# Minibinder mutations against an OmpR/PhoB-type domain protein

The target is an OmpR/PhoB-type domain-containing protein from the Rhizobium/Agrobacterium group.

Target sequence: MNHIPQTSQFCCPSCGGHIGTAAPLEQVVENITQPSRRIIMAMLAEKPGKAVYRDRIIDRIYGGRADGGPDTADHVIAAIVSQLRRQIEPFGWTITNSRGGAGNLAQWRLIPVEVTP

Starting binder sequence: NPNNNAGGAPEAELMARIEEKKRSVVEFVKQGLSEKEVLDRIVKKYDKKWPPFNLEQLEIIMHTLSGFIKMLQRMLRGLQ

Backbone model:
Amino acid sequence: MNHIPQTSQFCCPSCGGHIGTAAPLEQVVENITQPSRRIIMAMLAEKPGKAVYRDRIIDRIYGGRADGGPDTADHVIAAIVSQLRRQIEPFGWTITNSRGGAGNLAQWRLIPVEVTP
Amino acid sequence: NPNNNAGGAPEAELMARIEEKKRSVVEFVKQGLSEKEVLDRIVKKYDKKWPPFNLEQLEIIMHTLSGFIKMLQRMLRGLQ
């Protein structure tokens, strides 16, 4: 906790109203030491709220491997995202999951916990 | 061996967690779920207090469970 400030408020940037608490993303990212979690978090934190598609994450993690990654790469990545979500929620951030129909359209977004539906 | 630093303790725990999940796999396969659906259910259950497995360990888990699911599905279809 010493590296993540306690904040009592999330503030809406437009209205200035108080909506909850989230630690600064830079400090949250700094606390992620697991290599694959860190890669995925960096992708999500580049533009919070923007979708990151599973296929992009698979390509970033496995794209350089001669074998192209395991047949179960989509489930391996989903498991890492699940671990990452649990790791960051105490700091006021979460990762939402949605699908556009086909499995290849699975996507995740990094958002403050207070904004989640 | 360059992997000796993670030794027998992570492997024993990895194998124990795989065996734990096989019971759930049997239940899900008996329900007629596809391999993809079974693995989705296992990932959801992964959030429970497991050791933080790295990428390679997760690959081993998923590969092993995938093979187990395929074997069970063959047995249930009676193709063997």

All structures and changes in binding described here are computed predictions, and none has been checked by measurement.

## Binder helix 3

The starting binder is the first parent sequence, meaning the best design so far. Its V43, in helix 3, rests against target H75, A78 and A79. What happens with V to R at position 43?

Result: Predicted binding is much weaker, and the mutant has no reliable pose. A long, charged side chain probably suits this alanine-lined surface poorly.

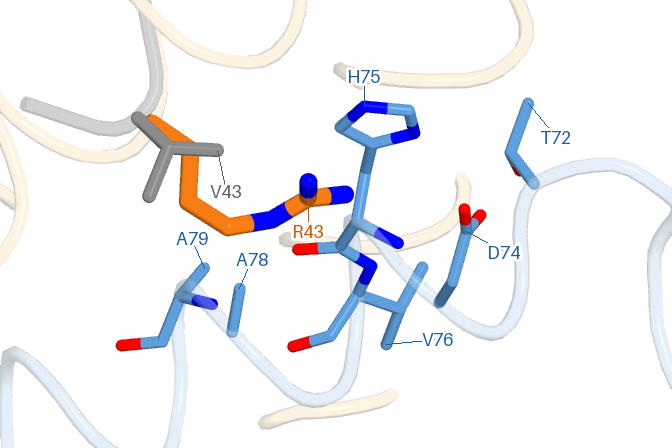
V to R at position 43, overlaid on the parent's pose near target H75, A78 and A79, with the old side chain gray, the new one orange and target residues blue. Here and below, any dashes link polar atoms that lie close in one sampled model; the text counts only contacts that most of the models share.

Binder D40 hydrogen-bonds to target H75, a turn away from V43. How does D to E at position 40 fare together with V to L at position 43?

Result: The mutant underperforms in silico and cannot be placed confidently. Both mutations keep the chemistry but add a carbon, so either could disturb a close fit.

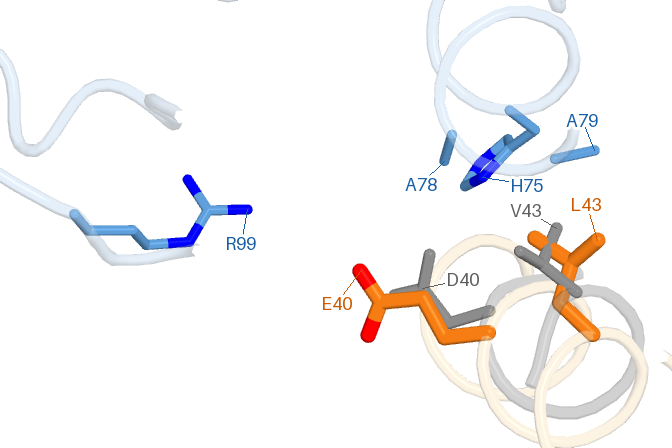
D to E at position 40 and V to L at position 43, with target H75, A78, A79 and R99.

## The binder loop and the start of helix 4

In the binder's loop, the F53 backbone hydrogen-bonds to target Q83. In helix 4, E59 forms a salt bridge with target R65, hydrogen-bonds to Y62 and lies against Y62, P70 and V76. What follows from F to W at position 53 plus E to D at position 59?

Result: By the model, this mutant is far less likely to bind, and its pose is uncertain. Aspartate may fall short of glutamate's partners, though the larger ring could also be responsible.

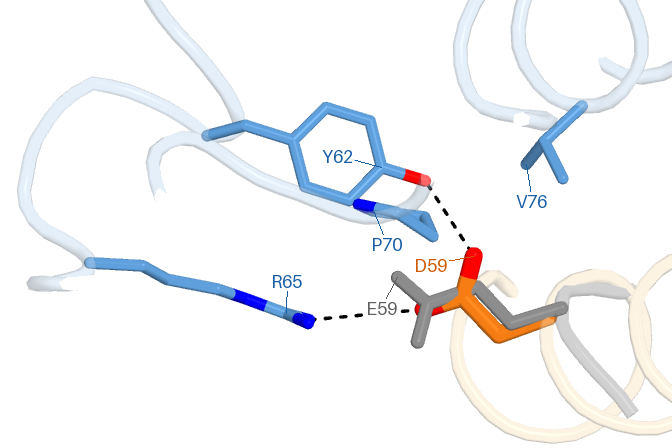
E to D at position 59, with target Y62, R65, P70 and V76.

Binder L55, in helix 4, touches target I61. What does L to E at position 55 do?

Result: It underperforms badly in silico, with no dependable pose. A carboxylate beside an isoleucine would likely give up water with little in return.

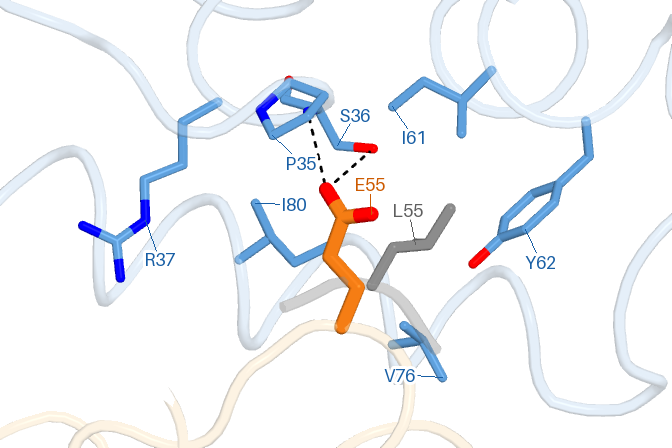
L to E at position 55, with target residues including I61, Y62, V76 and I80.

At the end of helix 3, binder Y46 lies against target Q83 and hydrogen-bonds to it, while loop residue K49 only grazes target R86. How about Y to R at position 46 with K to R at position 49?

Result: Predicted binding falls sharply, and no clear pose emerges. Losing the ring or adding positive charge near target R85 and R86 may be the cause.

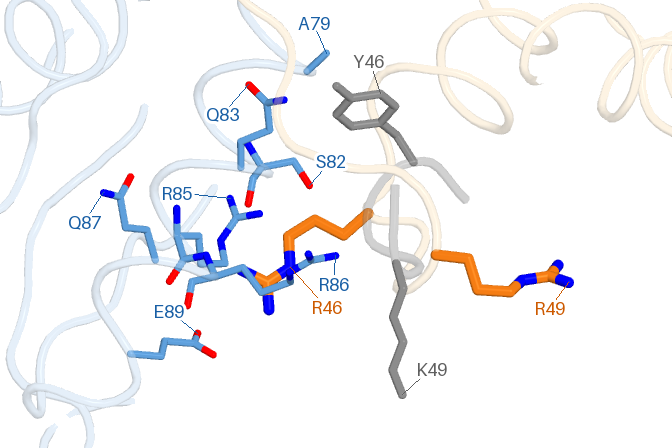
Y to R at position 46 and K to R at position 49, overlaid on the parent's pose near target Q83, R85 and R86.

## Contacts around target H75, R65 and R86

Binder L39, in helix 3, leans on target H75. What is the effect of L to N at position 39?

Result: The model rates the mutant less likely to bind and finds no convincing pose. An amide may sit less comfortably against the histidine ring than leucine does.

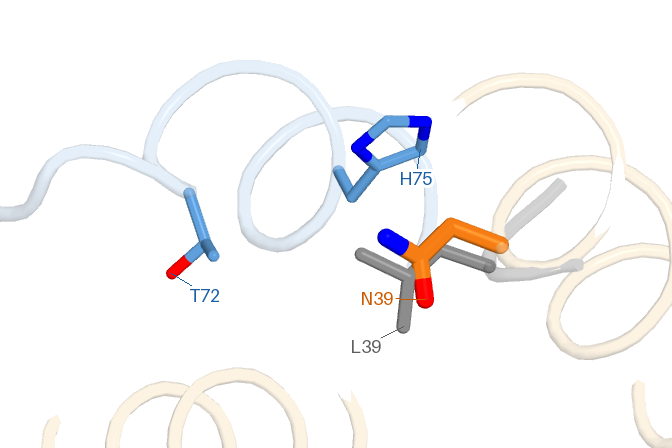
L to N at position 39, with target T72 and H75.

Binder D40 and V43 also meet target H75. What comes of D to S at position 40 alongside V to Q at position 43?

Result: Predicted binding is about unchanged, and the parent sequence stays. Binder S40 hardly reaches target H75, while Q43 keeps contact with A78 and A79. The D40 hydrogen bond therefore seems dispensable in this combination.

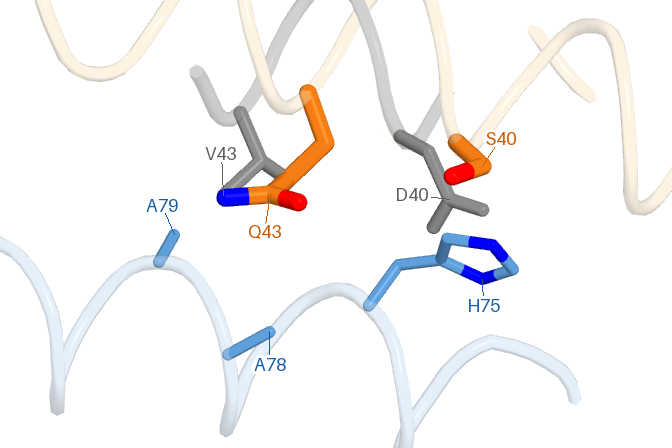
D to S at position 40 and V to Q at position 43, with target H75, A78 and A79.

Binder L39 touches target H75, and binder E59 pairs with target R65. How does L to M at position 39 perform with E to R at position 59?

Result: The pair underperforms by a wide margin in silico, without a trustworthy pose. Repulsion between binder R59 and target R65 is plausible, but the methionine is not tested separately.

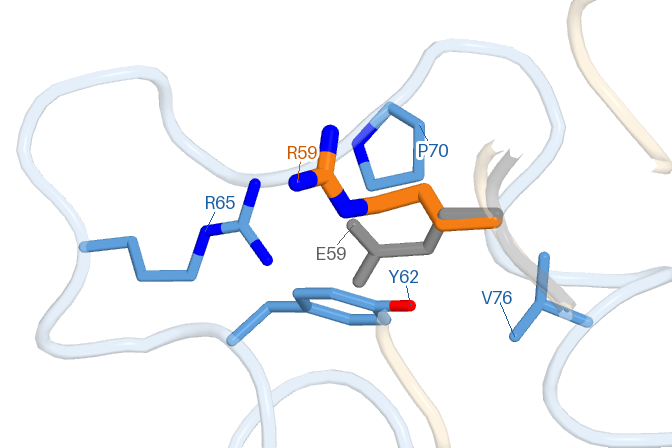
E to R at position 59, overlaid on the parent's pose near target Y62, R65, P70 and V76.

Returning to the valine against target H75, A78 and A79, what does V to N at position 43 do alone?

Result: Predicted binding is far weaker, with no settled pose. Polarity alone cannot explain this, since glutamine is tolerated alongside binder S40. Asparagine's shorter reach and lower helix propensity may matter.

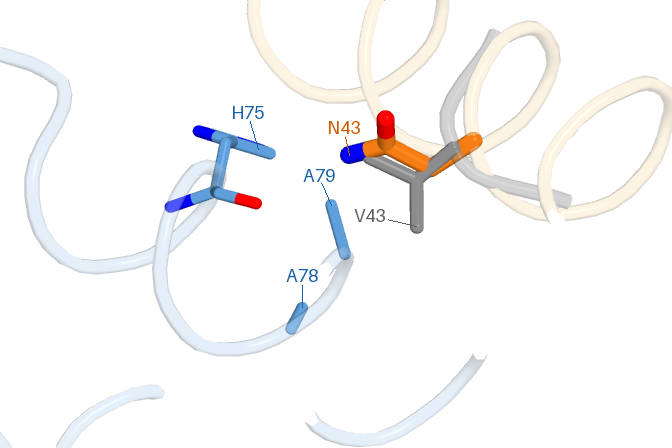
V to N at position 43, overlaid on the parent's pose near target H75, A78 and A79.

The backbone of binder K48, in the loop, hydrogen-bonds to target R86. What if K to E at position 48 accompanies L to S at position 39, the leucine beside target H75?

Result: The mutant performs about like the parent sequence in silico and is not kept. Binder S39 still contacts target H75, but E48 scarcely meets R86. Position 39 can evidently be small and polar here, although the mutations might offset each other.

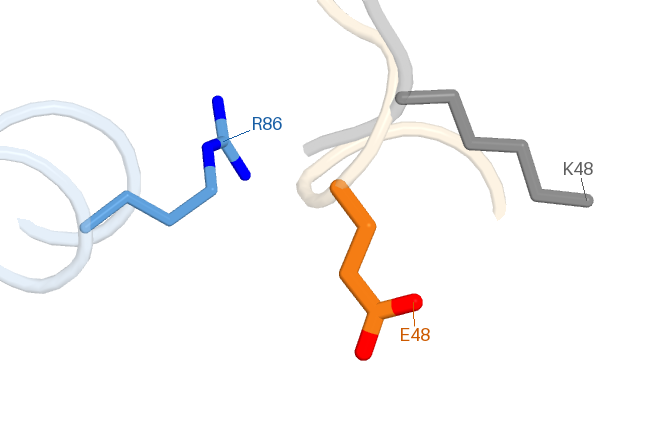
K to E at position 48, with target R86.

What about L to H at position 39, exchanging the leucine that faces target H75 for a ring?

Result: By the model, binding is less likely, and the pose is unresolved. With asparagine also unfavorable and serine tolerated in a pair, larger polar groups may fit awkwardly here.

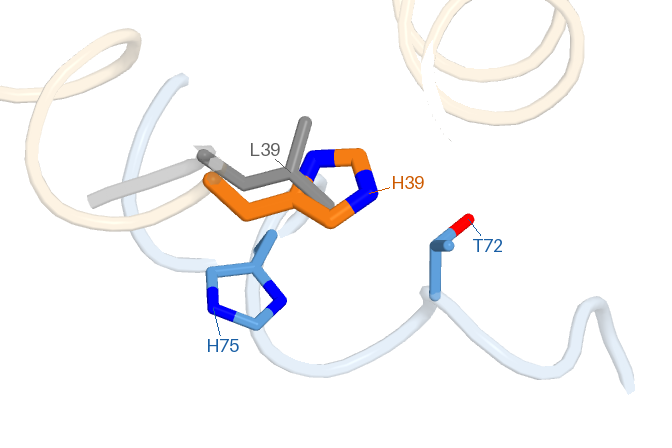
L to H at position 39, with target T72 and H75.

Binder D47, in the loop, hydrogen-bonds to target S82, and binder E59 engages target Y62 and R65. How does D to Y at position 47 fare with E to V at position 59?

Result: Predicted binding weakens greatly, leaving no reliable pose. Valine cannot make glutamate's polar bonds. Every mutant lacking E59 does poorly, which suggests that it matters, though each carries another mutation.

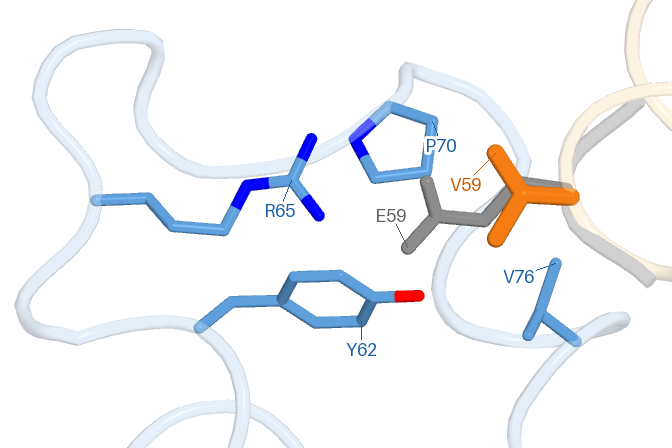
E to V at position 59, overlaid on the parent's pose near target Y62, R65, P70 and V76.

## The target's I61 and Q83 surfaces

Binder L55 has target I61 as its steady partner. What happens with L to F at position 55?

Result: The mutant strongly outperforms in silico and becomes the parent sequence. Binder F55 contacts target S36, I61, Y62, V76 and I80, so the ring probably fills a largely hydrophobic hollow that leucine only partly occupies. The backbones of binder D47 and W50 gain hydrogen bonds to target S82 and R86, respectively, while binder E59 leaves target P70.

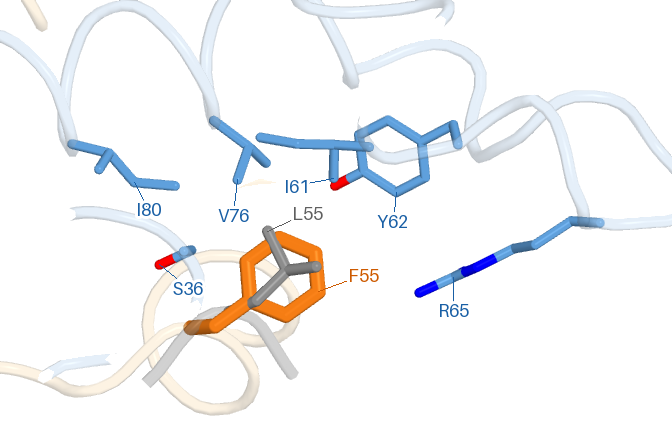
L to F at position 55, with target S36, I61, Y62, R65, V76 and I80.

In this parent sequence, K36 in helix 3 forms a salt bridge with target D74, touches H75 and hydrogen-bonds to it through the backbone. F55 occupies the hollow beside target I61. What follows from K to Y at position 36 with F to S at position 55?

Result: Predicted binding is weaker. Binder Y36 keeps the H75 contacts and hydrogen-bonds to target R54 and D74, but S55 only brushes target S36 and I80. Binder D40, D47 and K48 also lose hydrogen bonds. The vacated hollow is a likely cause, though the lost salt bridge may contribute.

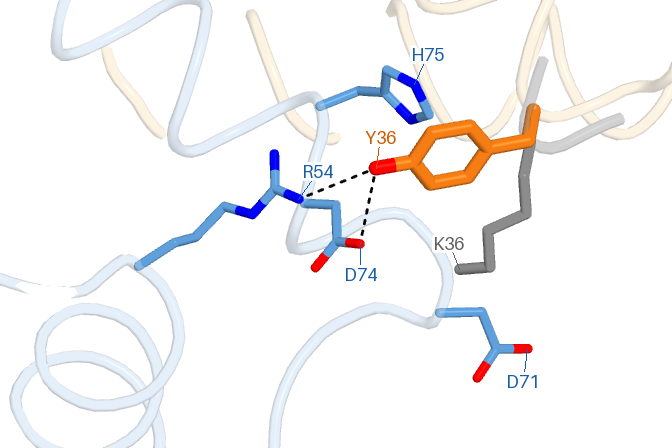
K to Y at position 36, with target R54, D71, D74 and H75.

The backbone of binder P51, in the loop, hydrogen-bonds to target Q83, while binder L76, in helix 4, has no lasting target contact. What do P to D at position 51 and L to R at position 76 do together?

Result: By the model, the mutant is more likely to bind, and both mutations enter the parent sequence. Binder D51 forms a salt bridge with target R86, while binder R76 makes no steady contact. Binder W50 trades its bond to target R86 for one to Q83, K48 settles against R86, and L58 leaves target I80. The new charge pair is a plausible explanation, but neither mutation is tested alone.

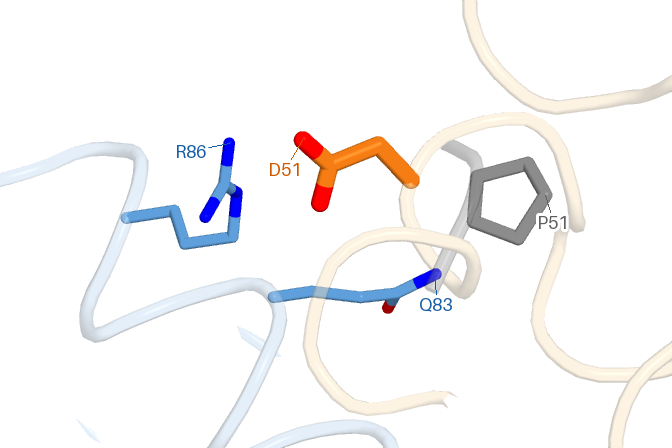
P to D at position 51, with target Q83 and R86.

## The target helix from D74 to R86

Binder D47 now hydrogen-bonds to target S82 and forms a salt bridge with R85, while binder L39 still touches target H75. How does L to F at position 39 fare with D to K at position 47?

Result: This mutant underperforms heavily in silico. Binder K47 has just a backbone hydrogen bond to target R86. Binder F39 still meets target H75, but K36 loses both D74 and H75. Charge reversal beside the arginines and crowding by the ring could each contribute.

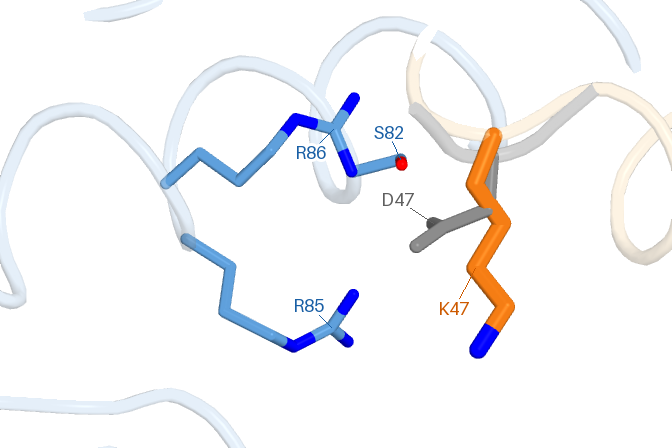
D to K at position 47, with target S82, R85 and R86.

Binder K48 lies against target R86. What does K to E at position 48 do alone in this parent sequence?

Result: Predicted binding is much weaker. Binder E48 does form a salt bridge with target R86, but the pose shifts and binder K36 loses its bridge to target D74. With D47 and D51 nearby, another acid may unsettle the loop. That would fit its earlier tolerance alongside S39, when D51 is absent.

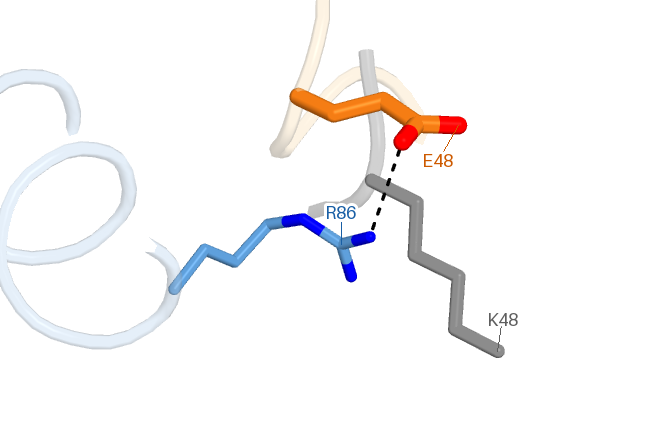
K to E at position 48, with target R86.

Binder K36 engages target D74 and H75, and binder L58, in helix 4, rests on target A79. What comes of K to I at position 36 with L to T at position 58?

Result: The model finds binding far less likely. Binder I36 keeps H75 but cannot pair with D74, and T58 touches target V76 instead of A79. Binder D47 switches from target R85 to R86, and F53 loses its bond to Q83. The missing charge or the smaller side chain could drive this rearrangement.

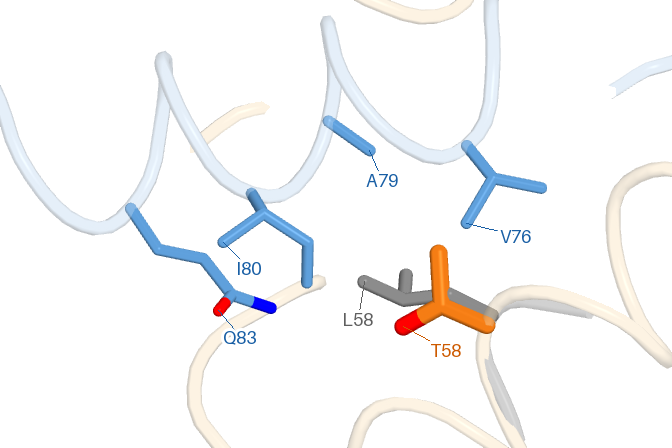
L to T at position 58, with target V76, A79, I80 and Q83.

## The complete interface

The best design carries L to F at position 55, P to D at position 51 and L to R at position 76. It far outperforms the starting binder in silico and has a confidently predicted interface.

Final binder sequence: NPNNNAGGAPEAELMARIEEKKRSVVEFVKQGLSEKEVLDRIVKKYDKKWDPFNFEQLEIIMHTLSGFIKMLQRMRRGLQ

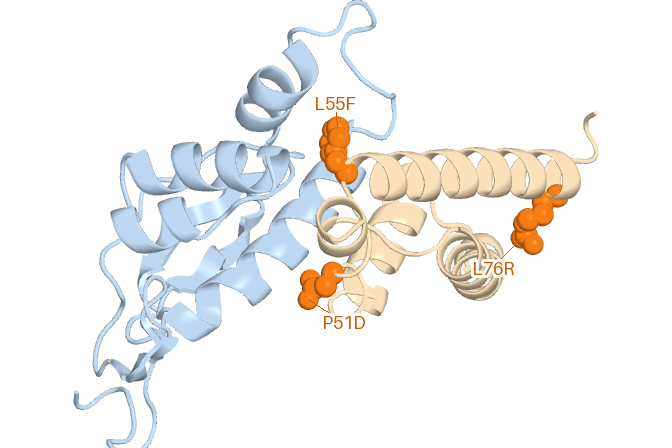
The final complex, with the target pale blue, the binder pale orange and the side chains that differ from the start as orange spheres.

The predictions most clearly favor a large hydrophobic ring at binder position 55, against target I61, Y62, V76 and I80. Around it, they favor keeping binder V43, L58 and M62 along the target surface from T72 to A79, with binder W50 and the F53 backbone at target Q83.

The favored designs also match the target's charges: binder K36 with target D74, D47 with R85, D51 with R86 and E59 with R65. This evidence comes from paired mutations, so each residue's share is uncertain. Binder positions 39 and 40, beside target H75, each tolerate serine in a paired mutant.

The predictions disfavor an acid or a small polar residue at binder position 55, arginine or asparagine at 43, asparagine or histidine at 39, and charge reversal at 47 or 59. They also disfavor glutamate at 48 in the final design, where gaining a salt bridge comes with a shifted pose.